# Mutating a nanobody against ribosomal protein uL24

Target, large ribosomal subunit protein uL24 from a Chloroflexota bacterium: MSNKMKLNDNVWVIAGKDIGKKGQIISIDLNKNKALVSGVNIIKRHQAPRSQSDPGGIIEKEAFIHCSNLKVICPSCDSPTRVGFRLLNDGKRARYCKIQKCNEVID

Starting nanobody: QVQLVESGGGSVQAGGSLRLSCAASGVNFSRSIMGWFRQAPGKQREFVAAIPGKVGITYYADSVKGRFTITRDNAKNTMYLQMDSLKPEDTAVYYCNANDLSPPSSGSNYWGQGTQVTVSS

Computed backbone of the complex, before any changes:
């Protein structure tokens, strides 16, 4: 599961307060199986003053969401999907859409 | 303007059936992941079912598998949820959802106003 999602993937949120939203992965923590998804799981965070021109305050930014709350949207079939892996002719591993009617490489 | 209009809600007794409809306008329906979500009083909104536009794959929450059937009619820009063997636990407001994947509306997520479903013991 931790290797199935990559930066810039479009994902669909299937659980939690942001359920039903779509967004693009902007950061992944593989060890904790969490991701930052653009526009998803927005929190308010206090930011301390840094200078006279940067007084700080409350800012909004994405917080990590567990990858189990996400599904990759396959760009070929537009479907939230599980991903598999296969070797390409050049020896690199590629993700593919596990939907049988699609079965296309996602990369 | 995007509009998602749910209909078909109502009250039934346990074991009964209802069919919900969602008529969509202002979205690229054939490029939208259409879905049903529900929210009971005091609970978070939860996923019920989804149907992407390009392939005939459907997705269901475990709590509704075998009882609910999602379908879509791209010619009518309408999605349906057939709800059979209804239980009191299915009581909720049911919301239509569209995720329009077409450019430039990439990332667009739209919700209907909801339709009440009430299942009595």

The target site includes an apolar patch around W12 and I19, a strand running through G20, K21 and K22, the segment from P75 to P80, and a loop bearing I99, K101 and C102. Numbering is sequential along each chain, with no antibody scheme. From here on, residues belong to the nanobody unless marked as the target's.

At the start, I33, F47 and A50 gather around target W12, R31 forms a salt bridge with target D78, CDR2 lies along target C77 to P80, and CDR3 meets the strand carrying target K22. All structures and binding outcomes here come from computation, and none has been measured. Each mutant is compared with the parent sequence, the best design up to that point.

## R31N and N99D

What happens when CDR1 loses a positive charge and CDR3 gains a negative one?

Result: The mutant underperforms the parent sequence by a wide margin in silico. In the parent, R31 pairs with target D78 and N99 hydrogen-bonds to the backbone of target G20. The mutant cannot be placed reliably on the target, so its contacts are unknown and neither mutation can be singled out.

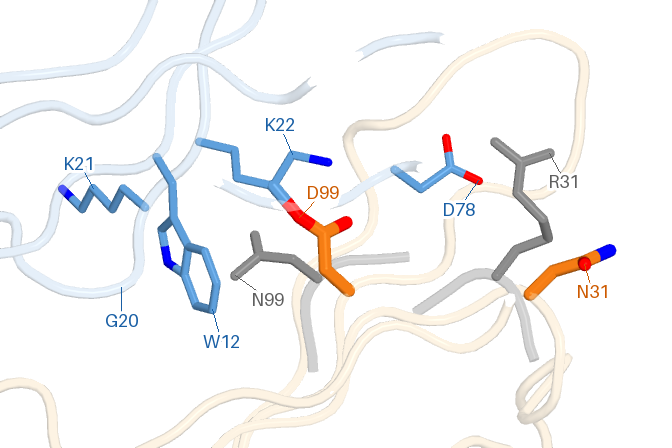
N99D and R31N near target W12, G20, K22 and D78, with old side chains gray, new ones orange and target residues blue. In every panel, a dashed line is a polar contact in that particular model; the discussion ignores those that don't recur across predictions.

## V55W and N99Q

How do a larger side chain in CDR2 and a longer amide in CDR3 fare?

Result: This pair outperforms in silico and enters the parent sequence. V55 rests against target C77, while W55 also reaches target I99, K101 and C102. Q99 keeps the hydrogen bond to the backbone of target G20 and adds another to that of target K22, and G53 gains a backbone bond with target D78. Greater reach plausibly helps at either position.

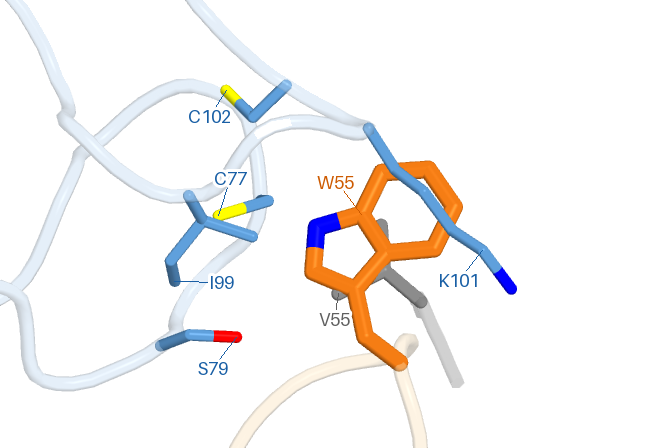
V55W beside target C77, I99, K101 and C102.

## S30Y, R31N and S106G

What follows from changing adjacent CDR1 residues and putting a glycine in CDR3?

Result: In silico, the mutant falls far below the parent sequence. N31 only grazes target D78, losing the salt bridge, and hydrogen bonds to the target backbone at K22, C77 and D78 disappear. Positions 30 and 106 make little or no contact before or after, so the lost charge pair is the likeliest cause.

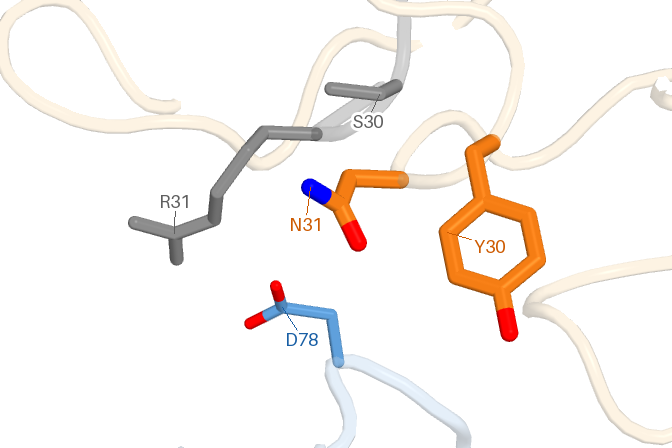
R31N and S30Y with target D78.

## L101Q, S106T and G107A

How does CDR3 respond to an amide in place of leucine and two slightly larger residues?

Result: The mutant outperforms in silico, and all three mutations carry forward. Q101 preserves the leucine's packing against target K22, I73 and D78 and adds a hydrogen bond to that lysine. An amide may suit these charged neighbours better than a hydrocarbon. T106 and A107 make no stable contact but could reshape the loop. Meanwhile Q99 trades its bond to the target K22 backbone for one to target W12.

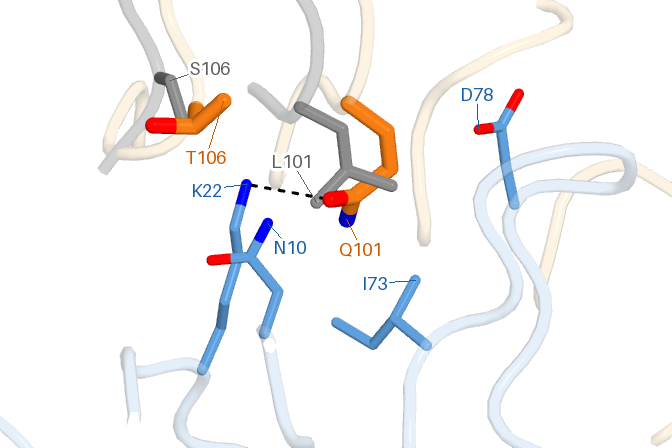
L101Q and S106T near target N10, K22, I73 and D78.

## K54Y and T106D

What is the effect of an aromatic ring in CDR2 together with an acid in CDR3?

Result: The combination underperforms heavily in silico. K54 lies against target C77, whereas Y54 only brushes it. P52 also loses target S79, and Y59 loses target P80. Position 106 stays off the target, which suggests a loosened CDR2, although the more negative overall charge could matter too.

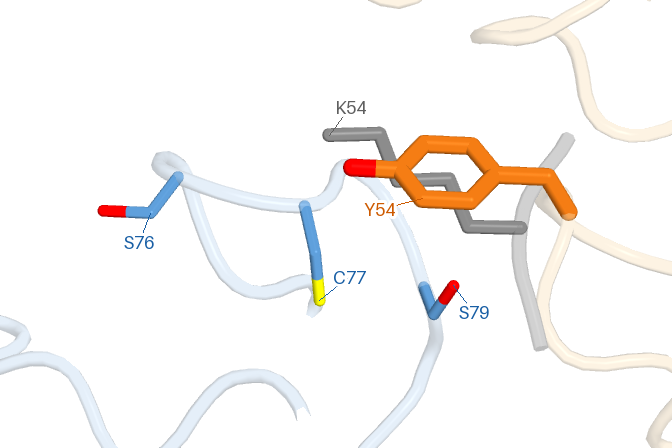
K54Y beside target S76, C77 and S79.

## I33L, P52A and K54F

What if leucine replaces its isomer in CDR1 while CDR2 gives up a proline and a lysine?

Result: This mutant underperforms the parent sequence in silico. L33 adds contact with target K22, and F54 makes backbone hydrogen bonds to target C77 and S79. However, A52 lacks the proline's packing against target S79, while target W12 loses both its packing with F47 and its bond to Q99. The new contacts apparently do not make up for those displaced.

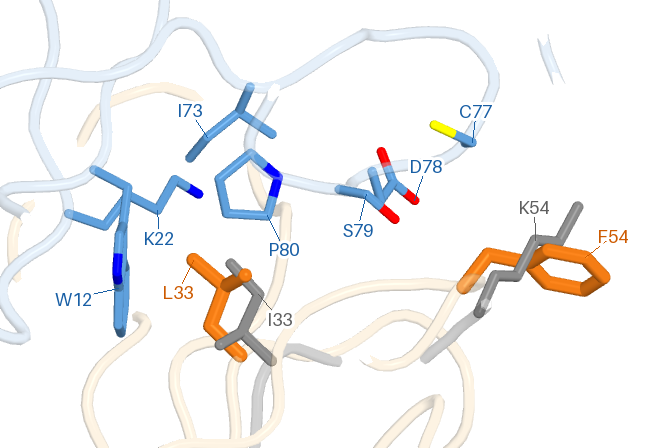
I33L and K54F with target W12, K22, C77, S79 and P80.

## W55L and Q101E

How do a smaller hydrophobic residue in CDR2 and a carboxylate in CDR3 compare with the parent sequence?

Result: Together they underperform in silico. L55 keeps target C77 and K101 but no longer reaches target I99 or C102. Although glutamate might be expected to pair with target K22, E101 hardly meets it and loses the glutamine's hydrogen bond and packing. Either loss could account for the outcome.

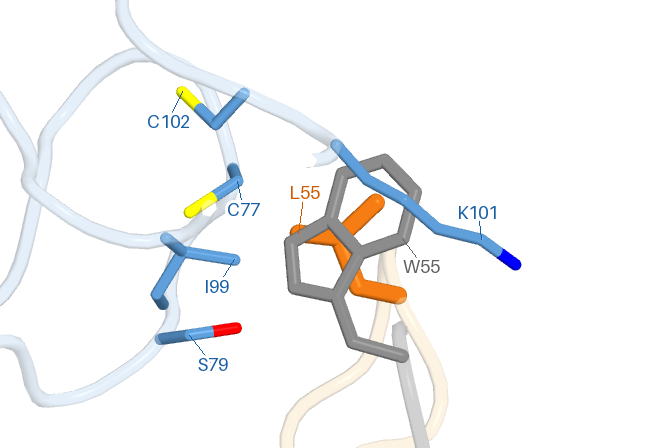
W55L among target C77, I99, K101 and C102.

## R31N and D100Y

What does asparagine in CDR1 do when paired with a tyrosine in CDR3?

Result: The mutant greatly underperforms in silico. The salt bridge to target D78 vanishes, as does the packing of I33, P52 and Y59 around target S79 and P80. Y100, like D100, only skims target K22. R31N has now accompanied three large declines, suggesting that arginine helps seat the nanobody, though it is never changed alone.

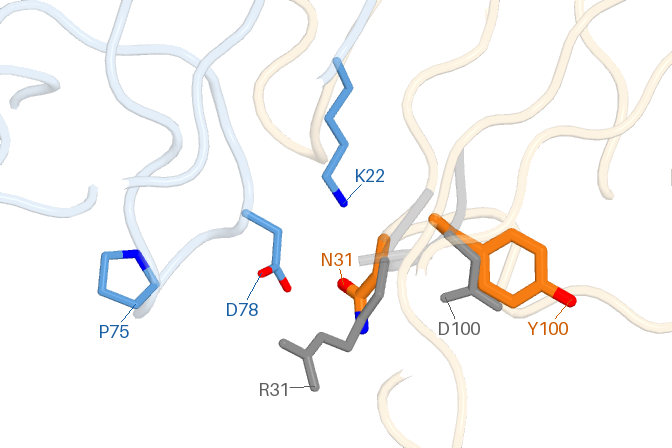
R31N and D100Y near target K22, P75 and D78.

## R31G and P52T

What comes of removing the side chain at CDR1 position 31 and placing threonine in CDR2?

Result: The parent sequence outperforms this mutant in silico. G31 cannot form the salt bridge with target D78, and T52 retains target P80 but loses target S79. The contacts do not explain why the decline is milder than in the R31N mutants.

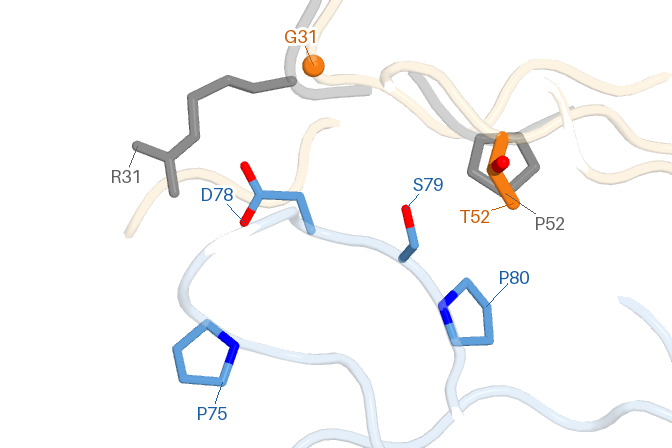
P52T and R31G with target D78, S79 and P80.

## W55V

What happens when CDR2 position 55 alone returns to valine?

Result: The reversion underperforms in silico. V55 touches target C77 and I99 but gives up target K101 and C102. New polar contacts elsewhere, including a salt bridge from K54 to target D78, do not compensate. This single mutation isolates a predicted advantage for tryptophan, probably because its broad ring covers more of the target loop.

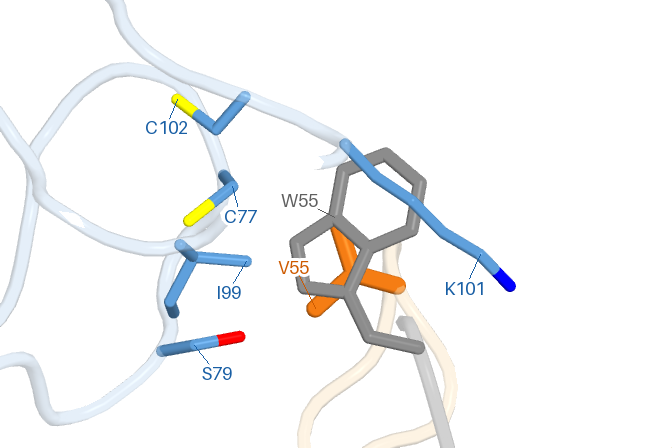
W55V beside target C77, I99, K101 and C102.

## G53P

How does CDR2 respond when a flexible glycine becomes proline?

Result: G53P outperforms in silico and joins the parent sequence. G53 has no lasting target contact in the parent, whereas P53 sits against target D78, though I57 loses touch with target I99. The benefit may come from the added packing, or from consecutive prolines holding the loop in a suitable shape.

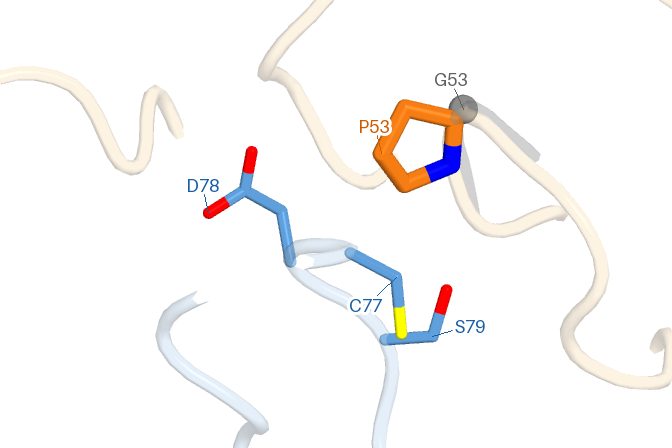
G53P next to target C77, D78 and S79.

## R31L and P52L

What do leucines do in place of the CDR1 arginine and the first CDR2 proline?

Result: They underperform severely in silico. R31 pairs with target D78 in the parent, and P52 fits against target S79 and P80. No dependable bound arrangement emerges for the mutant. Leucine offers neither arginine's charge nor proline's rigidity, and either absence could be responsible.

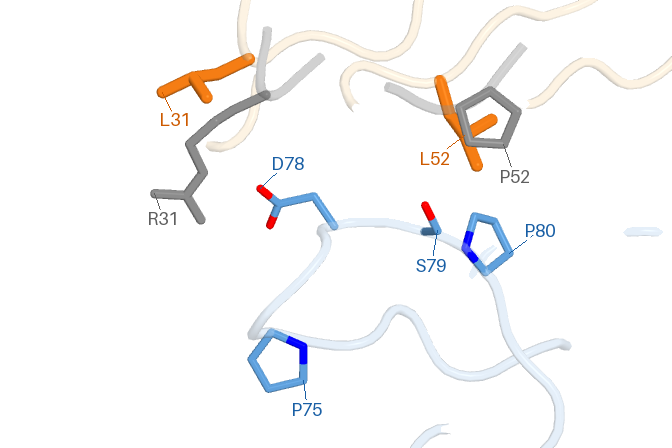
P52L and R31L near target D78, S79 and P80.

## I33V and Y59M

What follows from shortening a CDR1 isoleucine and exchanging a CDR2 tyrosine for methionine?

Result: In silico, this mutant trails the parent sequence by a long way. Both original residues contact target W12 and P80, and Y59 also touches target I14 and hydrogen-bonds to target K71. The mutant's placement is too uncertain to read contacts from, but poorer coverage of this apolar surface is a reasonable guess.

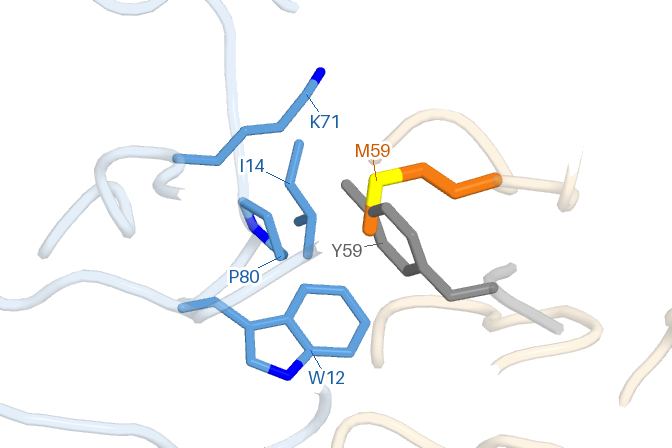
Y59M with target W12, I14, K71 and P80.

## Y59M

How does the methionine fare with I33 left in place?

Result: Alone, it still underperforms sharply in silico. M59 keeps target W12 and I14 and reaches target I19, but loses target P80 and the hydrogen bond to target K71. F47 and Q99 also lose their contacts with target W12. Hydrophobicity alone seems insufficient where tyrosine supplies both a flat ring and a hydroxyl.

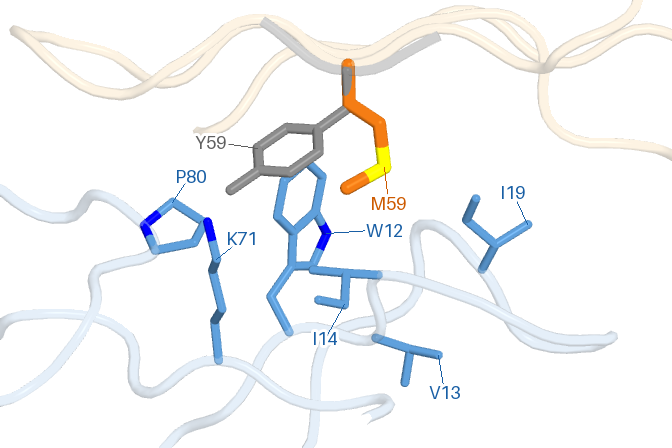
Y59M among target W12, I14, I19, K71 and P80.

## S105L

What does a bulky apolar residue do in place of this CDR3 serine?

Result: The mutant roughly matches the parent sequence in silico and is not carried forward. The backbone hydrogen bond from S105 to target K22 gives way to glancing contact with target N10 and K22. S108 gains a bond to the same lysine, which may offset the loss.

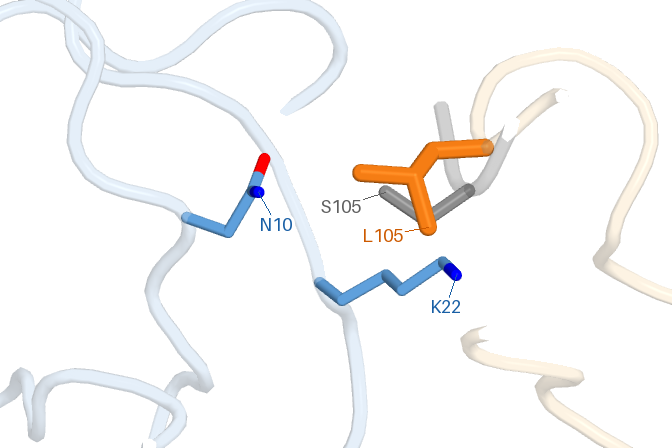
S105L near target N10 and K22.

## W55Y, Q101L and S105A

What if CDR2 takes a different aromatic ring while CDR3 loses two polar side chains?

Result: The triple mutant underperforms in silico. Y55 keeps the tryptophan's partners, adds target I99 and bonds to the backbone of target K101. In CDR3, however, L101 and A105 both lose hydrogen bonds to target K22. The bonds from Y59 to target K71 and from Q99 to target W12 also go. These polar losses may dominate, leaving tyrosine's own effect unresolved.

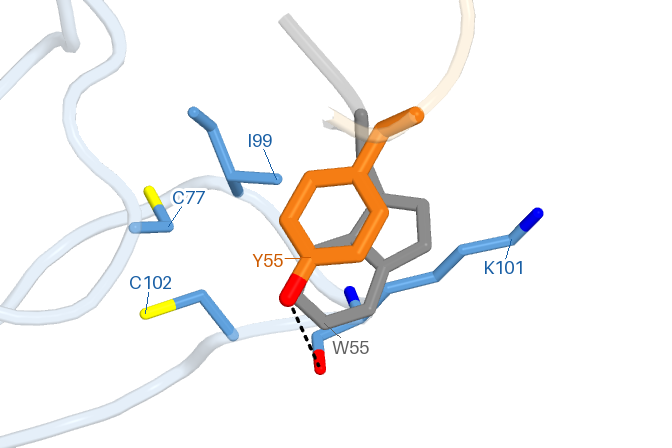
W55Y beside target C77, I99, K101 and C102.

## I33V, W55E and T106D

How does a smaller CDR1 residue combine with new acids in CDR2 and CDR3?

Result: The parent sequence far outperforms this mutant in silico. In the parent, I33 contacts target W12 and P80, W55 covers target C77, K101 and C102, and T106 is peripheral. The mutant yields no trustworthy complex. Losing the tryptophan ring probably contributes, but the three effects cannot be separated.

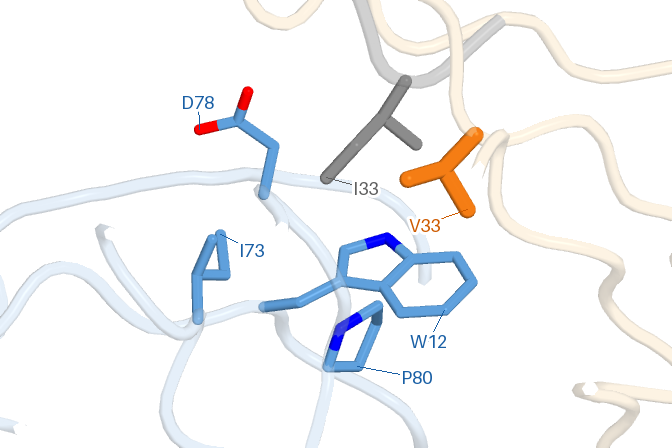
I33V with target W12, I73, D78 and P80.

## The final design

The best design carries G53P, V55W, N99Q, L101Q, S106T and G107A. It far outperforms the starting nanobody in silico, and its interface is predicted with confidence.

Final sequence: QVQLVESGGGSVQAGGSLRLSCAASGVNFSRSIMGWFRQAPGKQREFVAAIPPKWGITYYADSVKGRFTITRDNAKNTMYLQMDSLKPEDTAVYYCNAQDQSPPSTASNYWGQGTQVTVSS

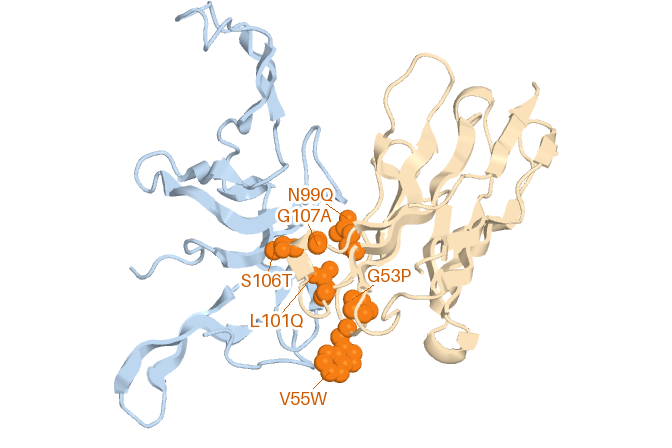
The final complex, with the target pale blue, the nanobody pale orange and side chains that differ from the start as orange spheres.

## What this target wants from a binder

The predictions favor an apolar core of I33, F47, A50 and Y59 around target W12. Single mutations give the clearest support to three CDR2 residues: tyrosine at 59, which packs while bonding to target K71; tryptophan at 55, which spans target C77, K101 and C102; and proline at 53, against target D78.

With less certainty, because the mutations come in groups, they favor arginine at 31 opposite target D78, retention of P52 and K54, and glutamines at 99 and 101 for hydrogen bonds to target W12, G20 and K22. Position 105 appears more tolerant.

The changes to avoid, on these predictions, are replacing R31, removing the ring at 55 or 59, and adding acids simply because the site contains lysines. Every mutant with a new acid underperforms in silico, although each also carries another mutation.